The starting design is an 83-residue helical minibinder, and its target is an ASCH domain-containing protein from an uncultured Desulfovibrio species.

Target: MIYPVISIRQPWAALILLGLKDIENRSWPLPDAYVGVPILLHSSKASRFDPQSINREAHRRGMCILPCDARHVARTGCILGAIVFDGCQGNFGTPQSRWCDEDALFWWHIQEVTRLPQPIPASGHLRFWTFDLV

Starting design: KEEEIFEKMKKFLKNKNVSDGLIKKALKDVKRALKENGELDPEDVLELLAKYILYANEDIAKDKEAREKVLDEVEKFVKEILK

Computed backbone of the complex, before any changes:
Amino acid sequence: MIYPVISIRQPWAALILLGLKDIENRSWPLPDAYVGVPILLHSSKASRFDPQSINREAHRRGMCILPCDARHVARTGCILGAIVFDGCQGNFGTPQSRWCDEDALFWWHIQEVTRLPQPIPASGHLRFWTFDLV
Amino acid sequence: KEEEIFEKMKKFLKNKNVSDGLIKKALKDVKRALKENGELDPEDVLELLAKYILYANEDIAKDKEAREKVLDEVEKFVKEILK
Repeated sequence: MIYPVISIRQPWAALILLGLKDIENRSWPLPDAYVGVPILLHSSKASRFDPQSINREAHRRGMCILPCDARHVARTGCILGAIVFDGCQGNFGTPQSRWCDEDALFWWHIQEVTRLPQPIPASGHLRFWTFDLV
Repeated sequence: KEEEIFEKMKKFLKNKNVSDGLIKKALKDVKRALKENGELDPEDVLELLAKYILYANEDIAKDKEAREKVLDEVEKFVKEILK
């Protein structure tokens, strides 16, 4: 089965999959074709990623994480789950979420997340790409 | 070489009608991302170049087809300079 995929850097990928982060910040808008469609979440490969940053970013925004769940979603270079986006808003008004970056041009709102039972290693690509989830 | 890559980004941004002031800011953001990651991540470069090009060109940012064309050009450029 061929699925669309989006690469998101840690710790933001983990925060999304934990159900805490409801916004993806991008310099380009969510294509209409991907609204309401399950999209695989790939965590970008990184040479430097401190898993404790997941807790720090949540705490910075007044949220709490149980550390036992973070380990499963704290991987890089892997497909970790799926996202359903329900809309995209240009940054022209008041932020609707603590996760909206003032510097982002577009805020993509996250409706649902699902975690895979096991991470699937994969090389990331820019923007939306595809993966054959056999 | 990093210096060669940054010079190429500067020229690319100039060709996309980004002002010298915004180019300086864009390159500063790329340098910050490089320092934080320890390497130039193609995703960071794509996001930052697209951001400043669209900031500098409101008519392109508002036109769906023109915006997609610019995003394709940025992606191609990033793949070329960071391959």

All structures and outcomes here are computed by prediction, and none is measured in an assay.

The binder rests mainly on its third and fifth helices, against a surface made largely of target loops. Its acidic residues meet target arginines: D41 and D44 pair with R9, E43 and E47 with R26, and E68, D72 and E75 with R127. Binder P42, L46, L54 and L71 supply nonpolar contact with the target's L126, L105 and W28, while the backbone of helix 2 reaches target S47 and R48. Each design is built on the current lead and compared with it, beginning with this one.

Q: Does E75W weaken or strengthen the binder's predicted association with the target?

A: It weakens it greatly in the prediction. Binder E75, in helix 5, lies against target L126 and forms a salt bridge with R127. With tryptophan there, the complex cannot be modelled with confidence. Lost charge pairing and added bulk are both plausible causes. The starting design stays.

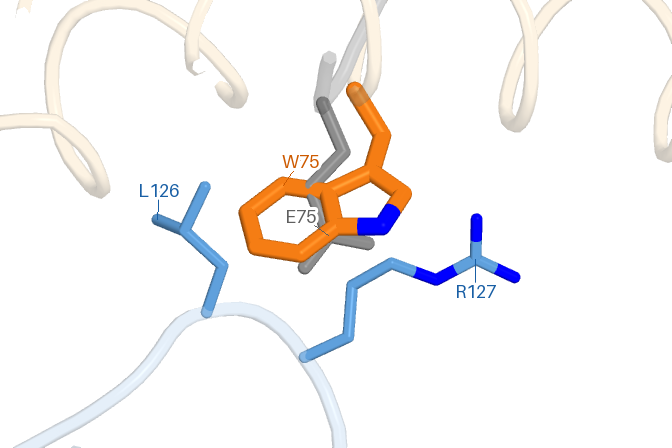
E75W beside target L126 and R127, with the old side chain in gray, the new one in orange and target residues in blue. Here and below, any dashes link polar atoms that lie close in one sampled model; the text follows the consensus of the predictions, so the two can differ.

Q: What does Y55W do to predicted affinity?

A: It leaves it about the same. Binder Y55, in helix 3, hydrogen-bonds to the backbone of target D103 and touches L105. Tryptophan makes no consistent contact, and binder N37 also loses its bond to target S47. These interactions appear dispensable, and the replacement is not kept.

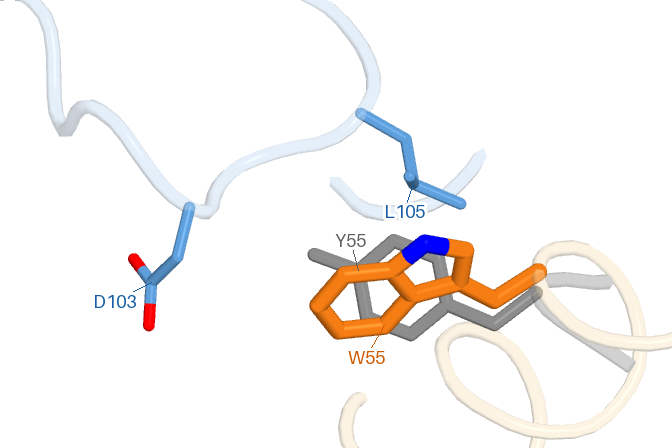
Y55W with target D103 and L105.

Q: If the binder carried M9I, would its modelled binding get stronger?

A: No, it would stay about the same. Neither side chain at this helix 1 position holds a contact with the target. Elsewhere, binder E39 gains a hydrogen bond to target S47 and binder K51 meets L105, while binder K35 and N37 lose their backbone bonds. The exchanges may cancel out, and the current lead stands.

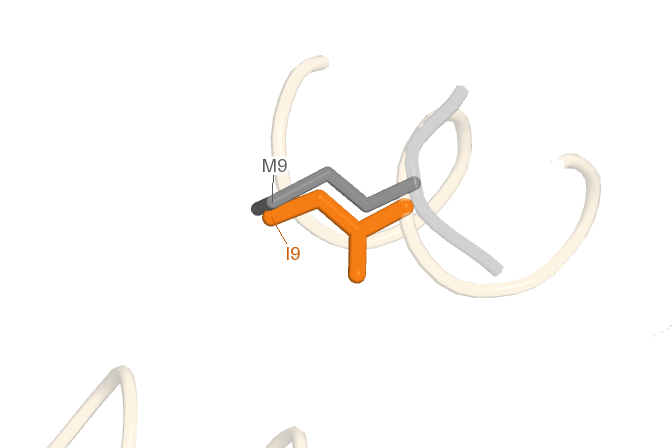
M9I, with no target residue near enough to be drawn.

Q: Does R67I make the binder stickier in the prediction?

A: Yes, it is predicted to be much stickier. Both side chains at this helix 5 position rest on target P29, and binder L71 now also touches R127. A proline ring offers a nonpolar surface, which probably suits compact isoleucine better than long, charged arginine. Removing a positive charge may also help against an arginine-rich site. This design becomes the current lead.

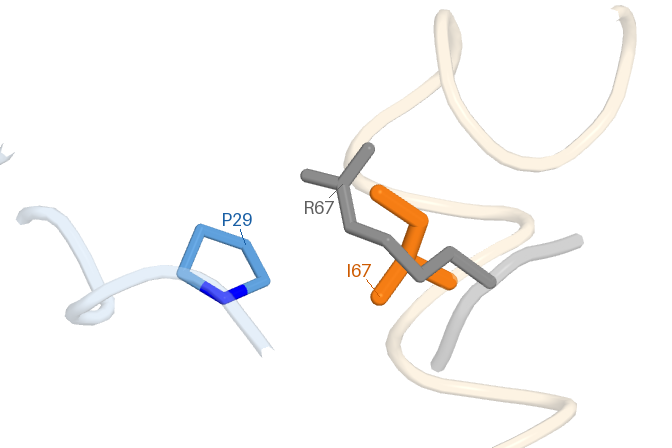
R67I with target P29.

Q: In which direction does A61Y push computed binding?

A: Nowhere; computed binding roughly stays put. In helix 4, neither alanine nor the much larger tyrosine engages the target steadily. Binder L54 trades target L105 for W28, one nonpolar partner for another. The current lead keeps its alanine.

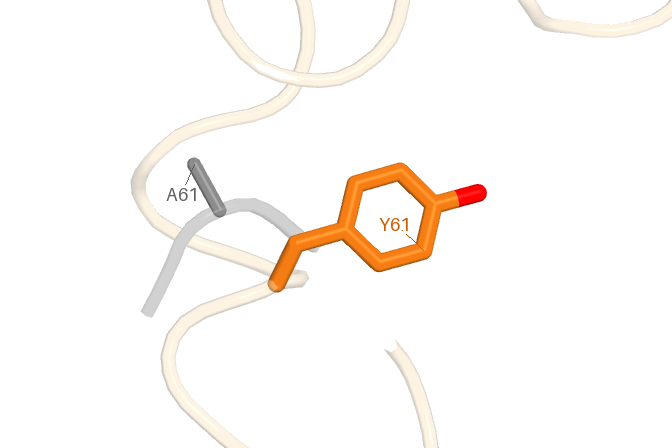
A61Y, with no target residue within drawing range.

Q: Is the modelled association weakened or strengthened by P42I?

A: The modelled association is weakened. Binder P42 sits at the start of helix 3 against target L126. Isoleucine keeps that contact and binder K79 also reaches L126, so the contacts do not explain the decline. Proline often suits the first turn of a helix, and its rigidity may be what is missed. P42 stays.

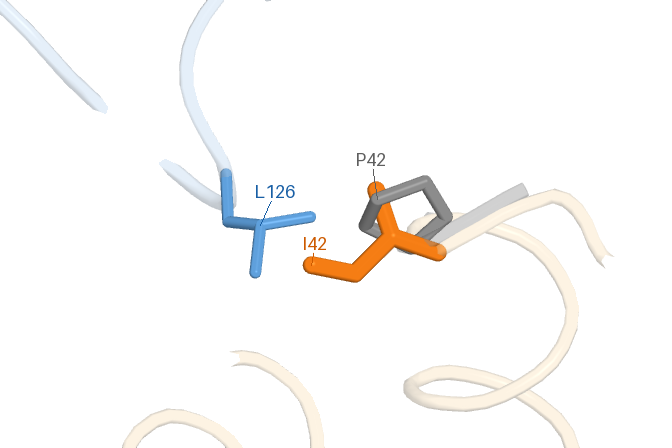
P42I with target L126.

Q: A basic question: what does A50V do to expected affinity?

A: It raises the expected affinity. Binder A50, in the middle of helix 3, only grazes target S27, whereas valine settles against it. The extra methyl groups probably fill a small gap. This replacement is carried forward, making R67I+A50V the current lead.

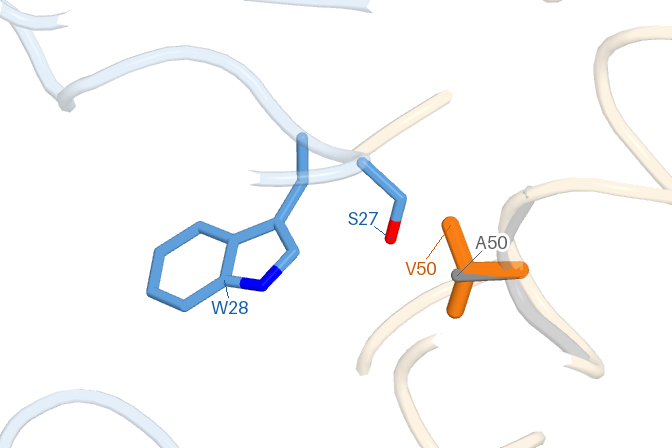
A50V with target S27 and W28.

Q: With L71Y, would predicted binding get stronger?

A: No, it is predicted to weaken sharply. Binder L71, in helix 5, nestles against target W28 and R127. With tyrosine, no reliable arrangement of the complex emerges. A longer, rigid ring with a polar tip may not fit the space that leucine occupies. The current lead retains L71.

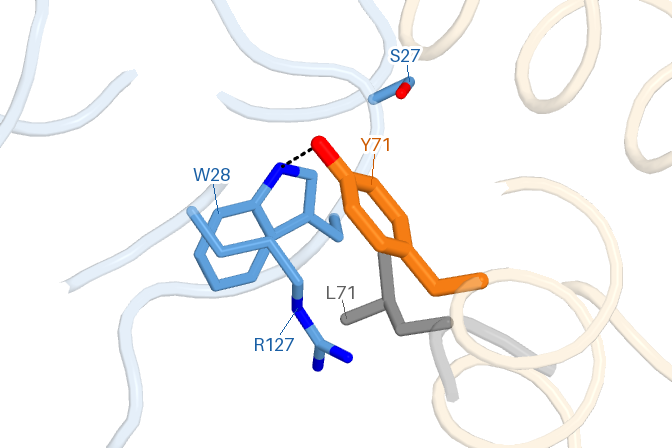
L71Y with target S27, W28 and R127.

Q: Is the binder predicted to be stickier with N37Q?

A: No, about equally sticky in the model. Binder N37, in helix 2, bonds through its backbone to target S47, while glutamine merely brushes target R9, S47 and R48. Binder E39 picks up a bond to the S47 backbone, perhaps compensating, and binder P42 loses touch with L126. The replacement is set aside.

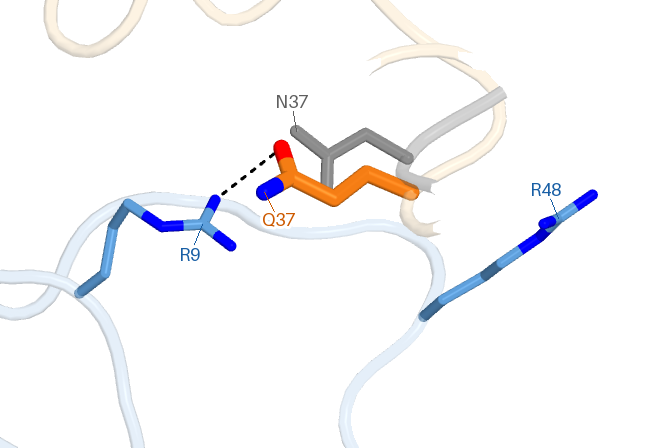
N37Q with target R9 and R48.

Q: Which way does V50Y move predicted binding?

A: Steeply downward, in the prediction. In helix 3, tyrosine keeps valine's contact with target S27 and extends to W28. Taken with alanine, this suggests a space of limited size: alanine underfills it, valine fits and tyrosine crowds it, even though it touches more of the target. V50 remains.

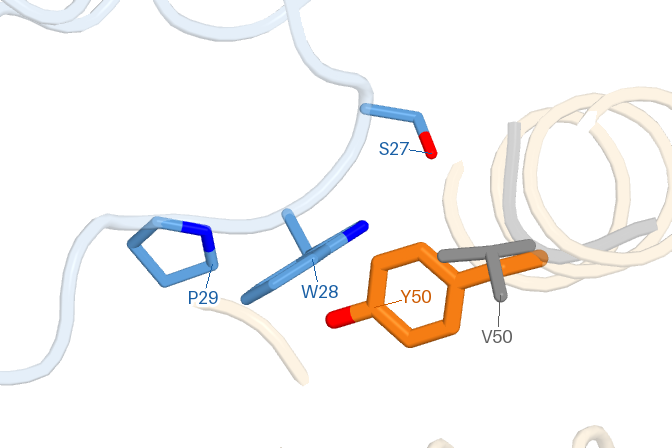
V50Y with target S27, W28 and P29.

Q: Does I60V weaken or strengthen the computed association?

A: It does neither appreciably in the model. This helix 4 position has no lasting contact with the target before or after the side chain is shortened. Binder E36 loses a backbone bond to target R48, apparently at little cost. The current lead is unchanged.

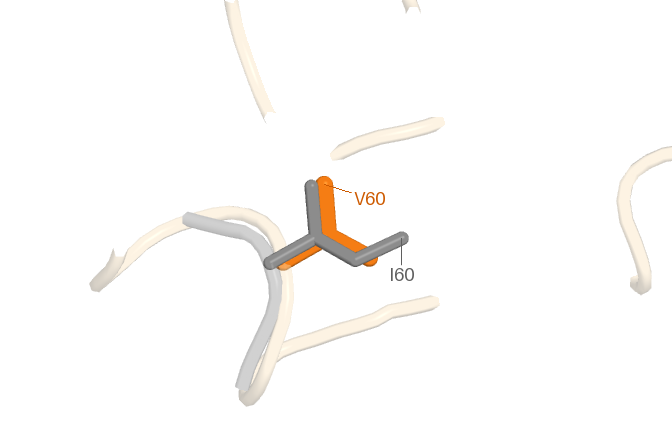
I60V, with no target residue close enough to show.

Q: What happens to predicted affinity with E36K?

A: It is left essentially alone. Binder E36, in helix 2, bonds to target R48 through its backbone, and lysine does the same. That likely explains why even reversing the charge is tolerated next to an arginine. The current lead keeps E36.

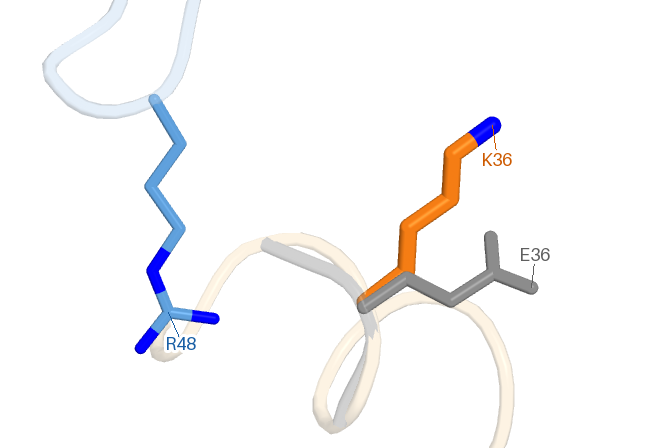
E36K with target R48.

Q: If the binder carried E43Q, would binding be expected to strengthen?

A: No, it is expected to stay about level. In the current lead, E43 of helix 3 lies against target L126 and no longer makes the salt bridge with R26 seen at the start. Glutamine hydrogen-bonds to target S44 instead. With no steady charge pair to lose, the neutral amide seems an even trade, and it is not adopted.

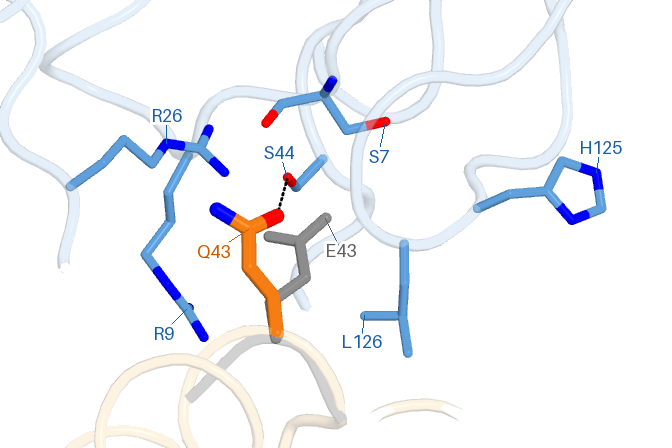
E43Q among target residues including R9, R26, S44 and L126.

Q: Does K35R make the modelled binder stickier?

A: No, it is predicted to be about as sticky. Both residues are positive, and both bond from the backbone of helix 2 to target R48, an interaction that needs no particular side chain. K35 stays.

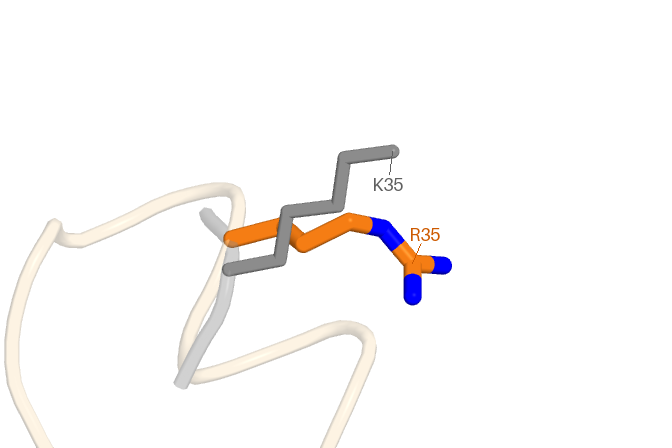
K35R, with no target residue drawn nearby.

Q: In which direction does L46W push predicted binding?

A: Far downward, by prediction. Binder L46, in helix 3, fits against target L126 and R127. Tryptophan keeps both and adds W28, and binder E47 gains packing with S27. However, binder P42 loses L126 and binder E75 stops packing against R127. The large ring may wedge its neighbours away from that target loop. The current lead keeps leucine.

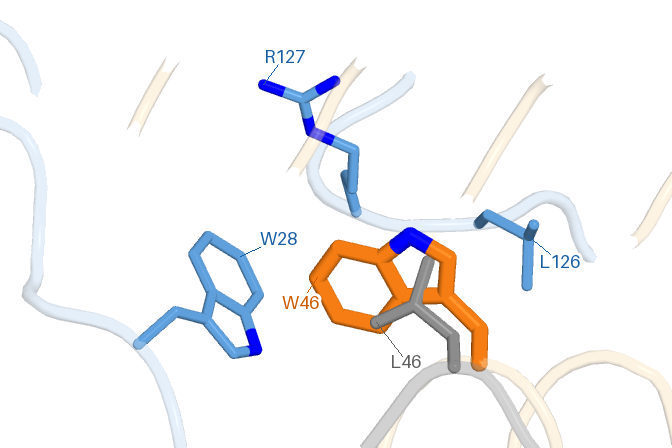
L46W with target W28, L126 and R127.

Q: Does D44H weaken or strengthen the predicted association?

A: Neither; the prediction is much the same. Binder D44, in helix 3, forms a salt bridge with target R9, whereas histidine hydrogen-bonds to that arginine and lies against it. Binder D41 loses its own bridge to R9, and binder E36 its bond to R48. Meanwhile binder N37 touches target A46 and makes backbone-to-backbone bonds with S47 and R48, which may offset the losses. The replacement is not carried forward.

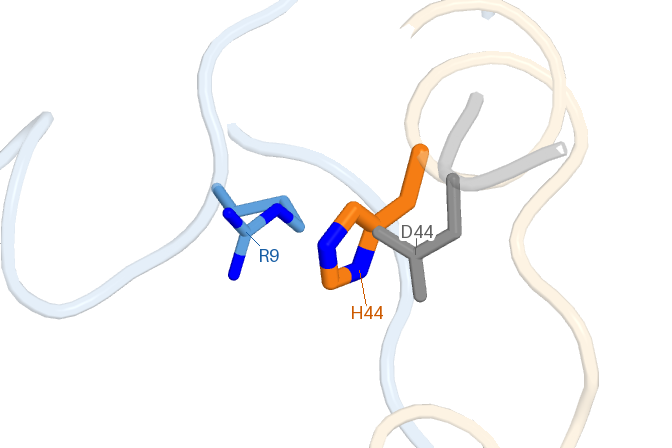
D44H with target R9.

The best design overall is R67I+A50V, predicted to bind far better than the starting design and modelled with a confident interface.

Final design: KEEEIFEKMKKFLKNKNVSDGLIKKALKDVKRALKENGELDPEDVLELLVKYILYANEDIAKDKEAIEKVLDEVEKFVKEILK

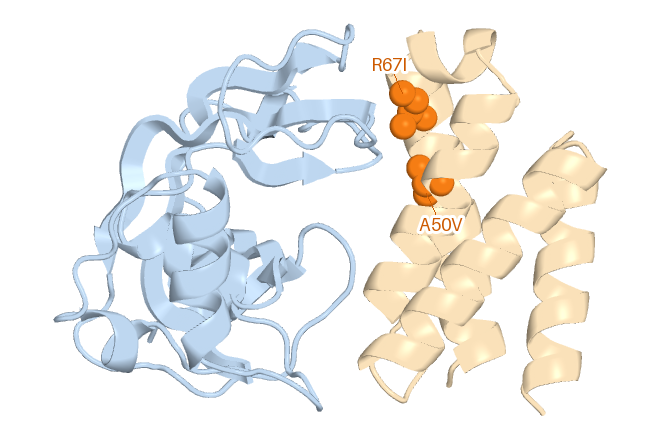
The whole final complex, with the target in pale blue, the binder in pale orange and the side chains that differ from the start as orange spheres.

The predictions favor a closely fitted core of modest nonpolar side chains on binder helices 3 and 5: isoleucine at 67 against target P29, valine at 50 against S27, leucine at 46 against L126 and R127, and leucine at 71 against W28 and R127. They also prefer proline to isoleucine at binder position 42.

Around that core, the modelled interface pairs opposite charges. Binder E68, D72 and E75 surround target R127, and binder E47 pairs with R26 while hydrogen-bonding to S27 and W28. Binder K51 and K64 meet target D103 and D32. Of these binder positions only 75 is probed, and there glutamate is strongly favored over tryptophan. The charges at binder 43 and 44 appear less essential, and the replacements tried at 9, 35, 36, 37, 55, 60 and 61 make little predicted difference.

Above all, the predictions disfavor large aromatic rings at binder positions 46, 50, 71 and 75. Against this target, they favor a side chain that just fills the available space over a bigger one that touches more residues.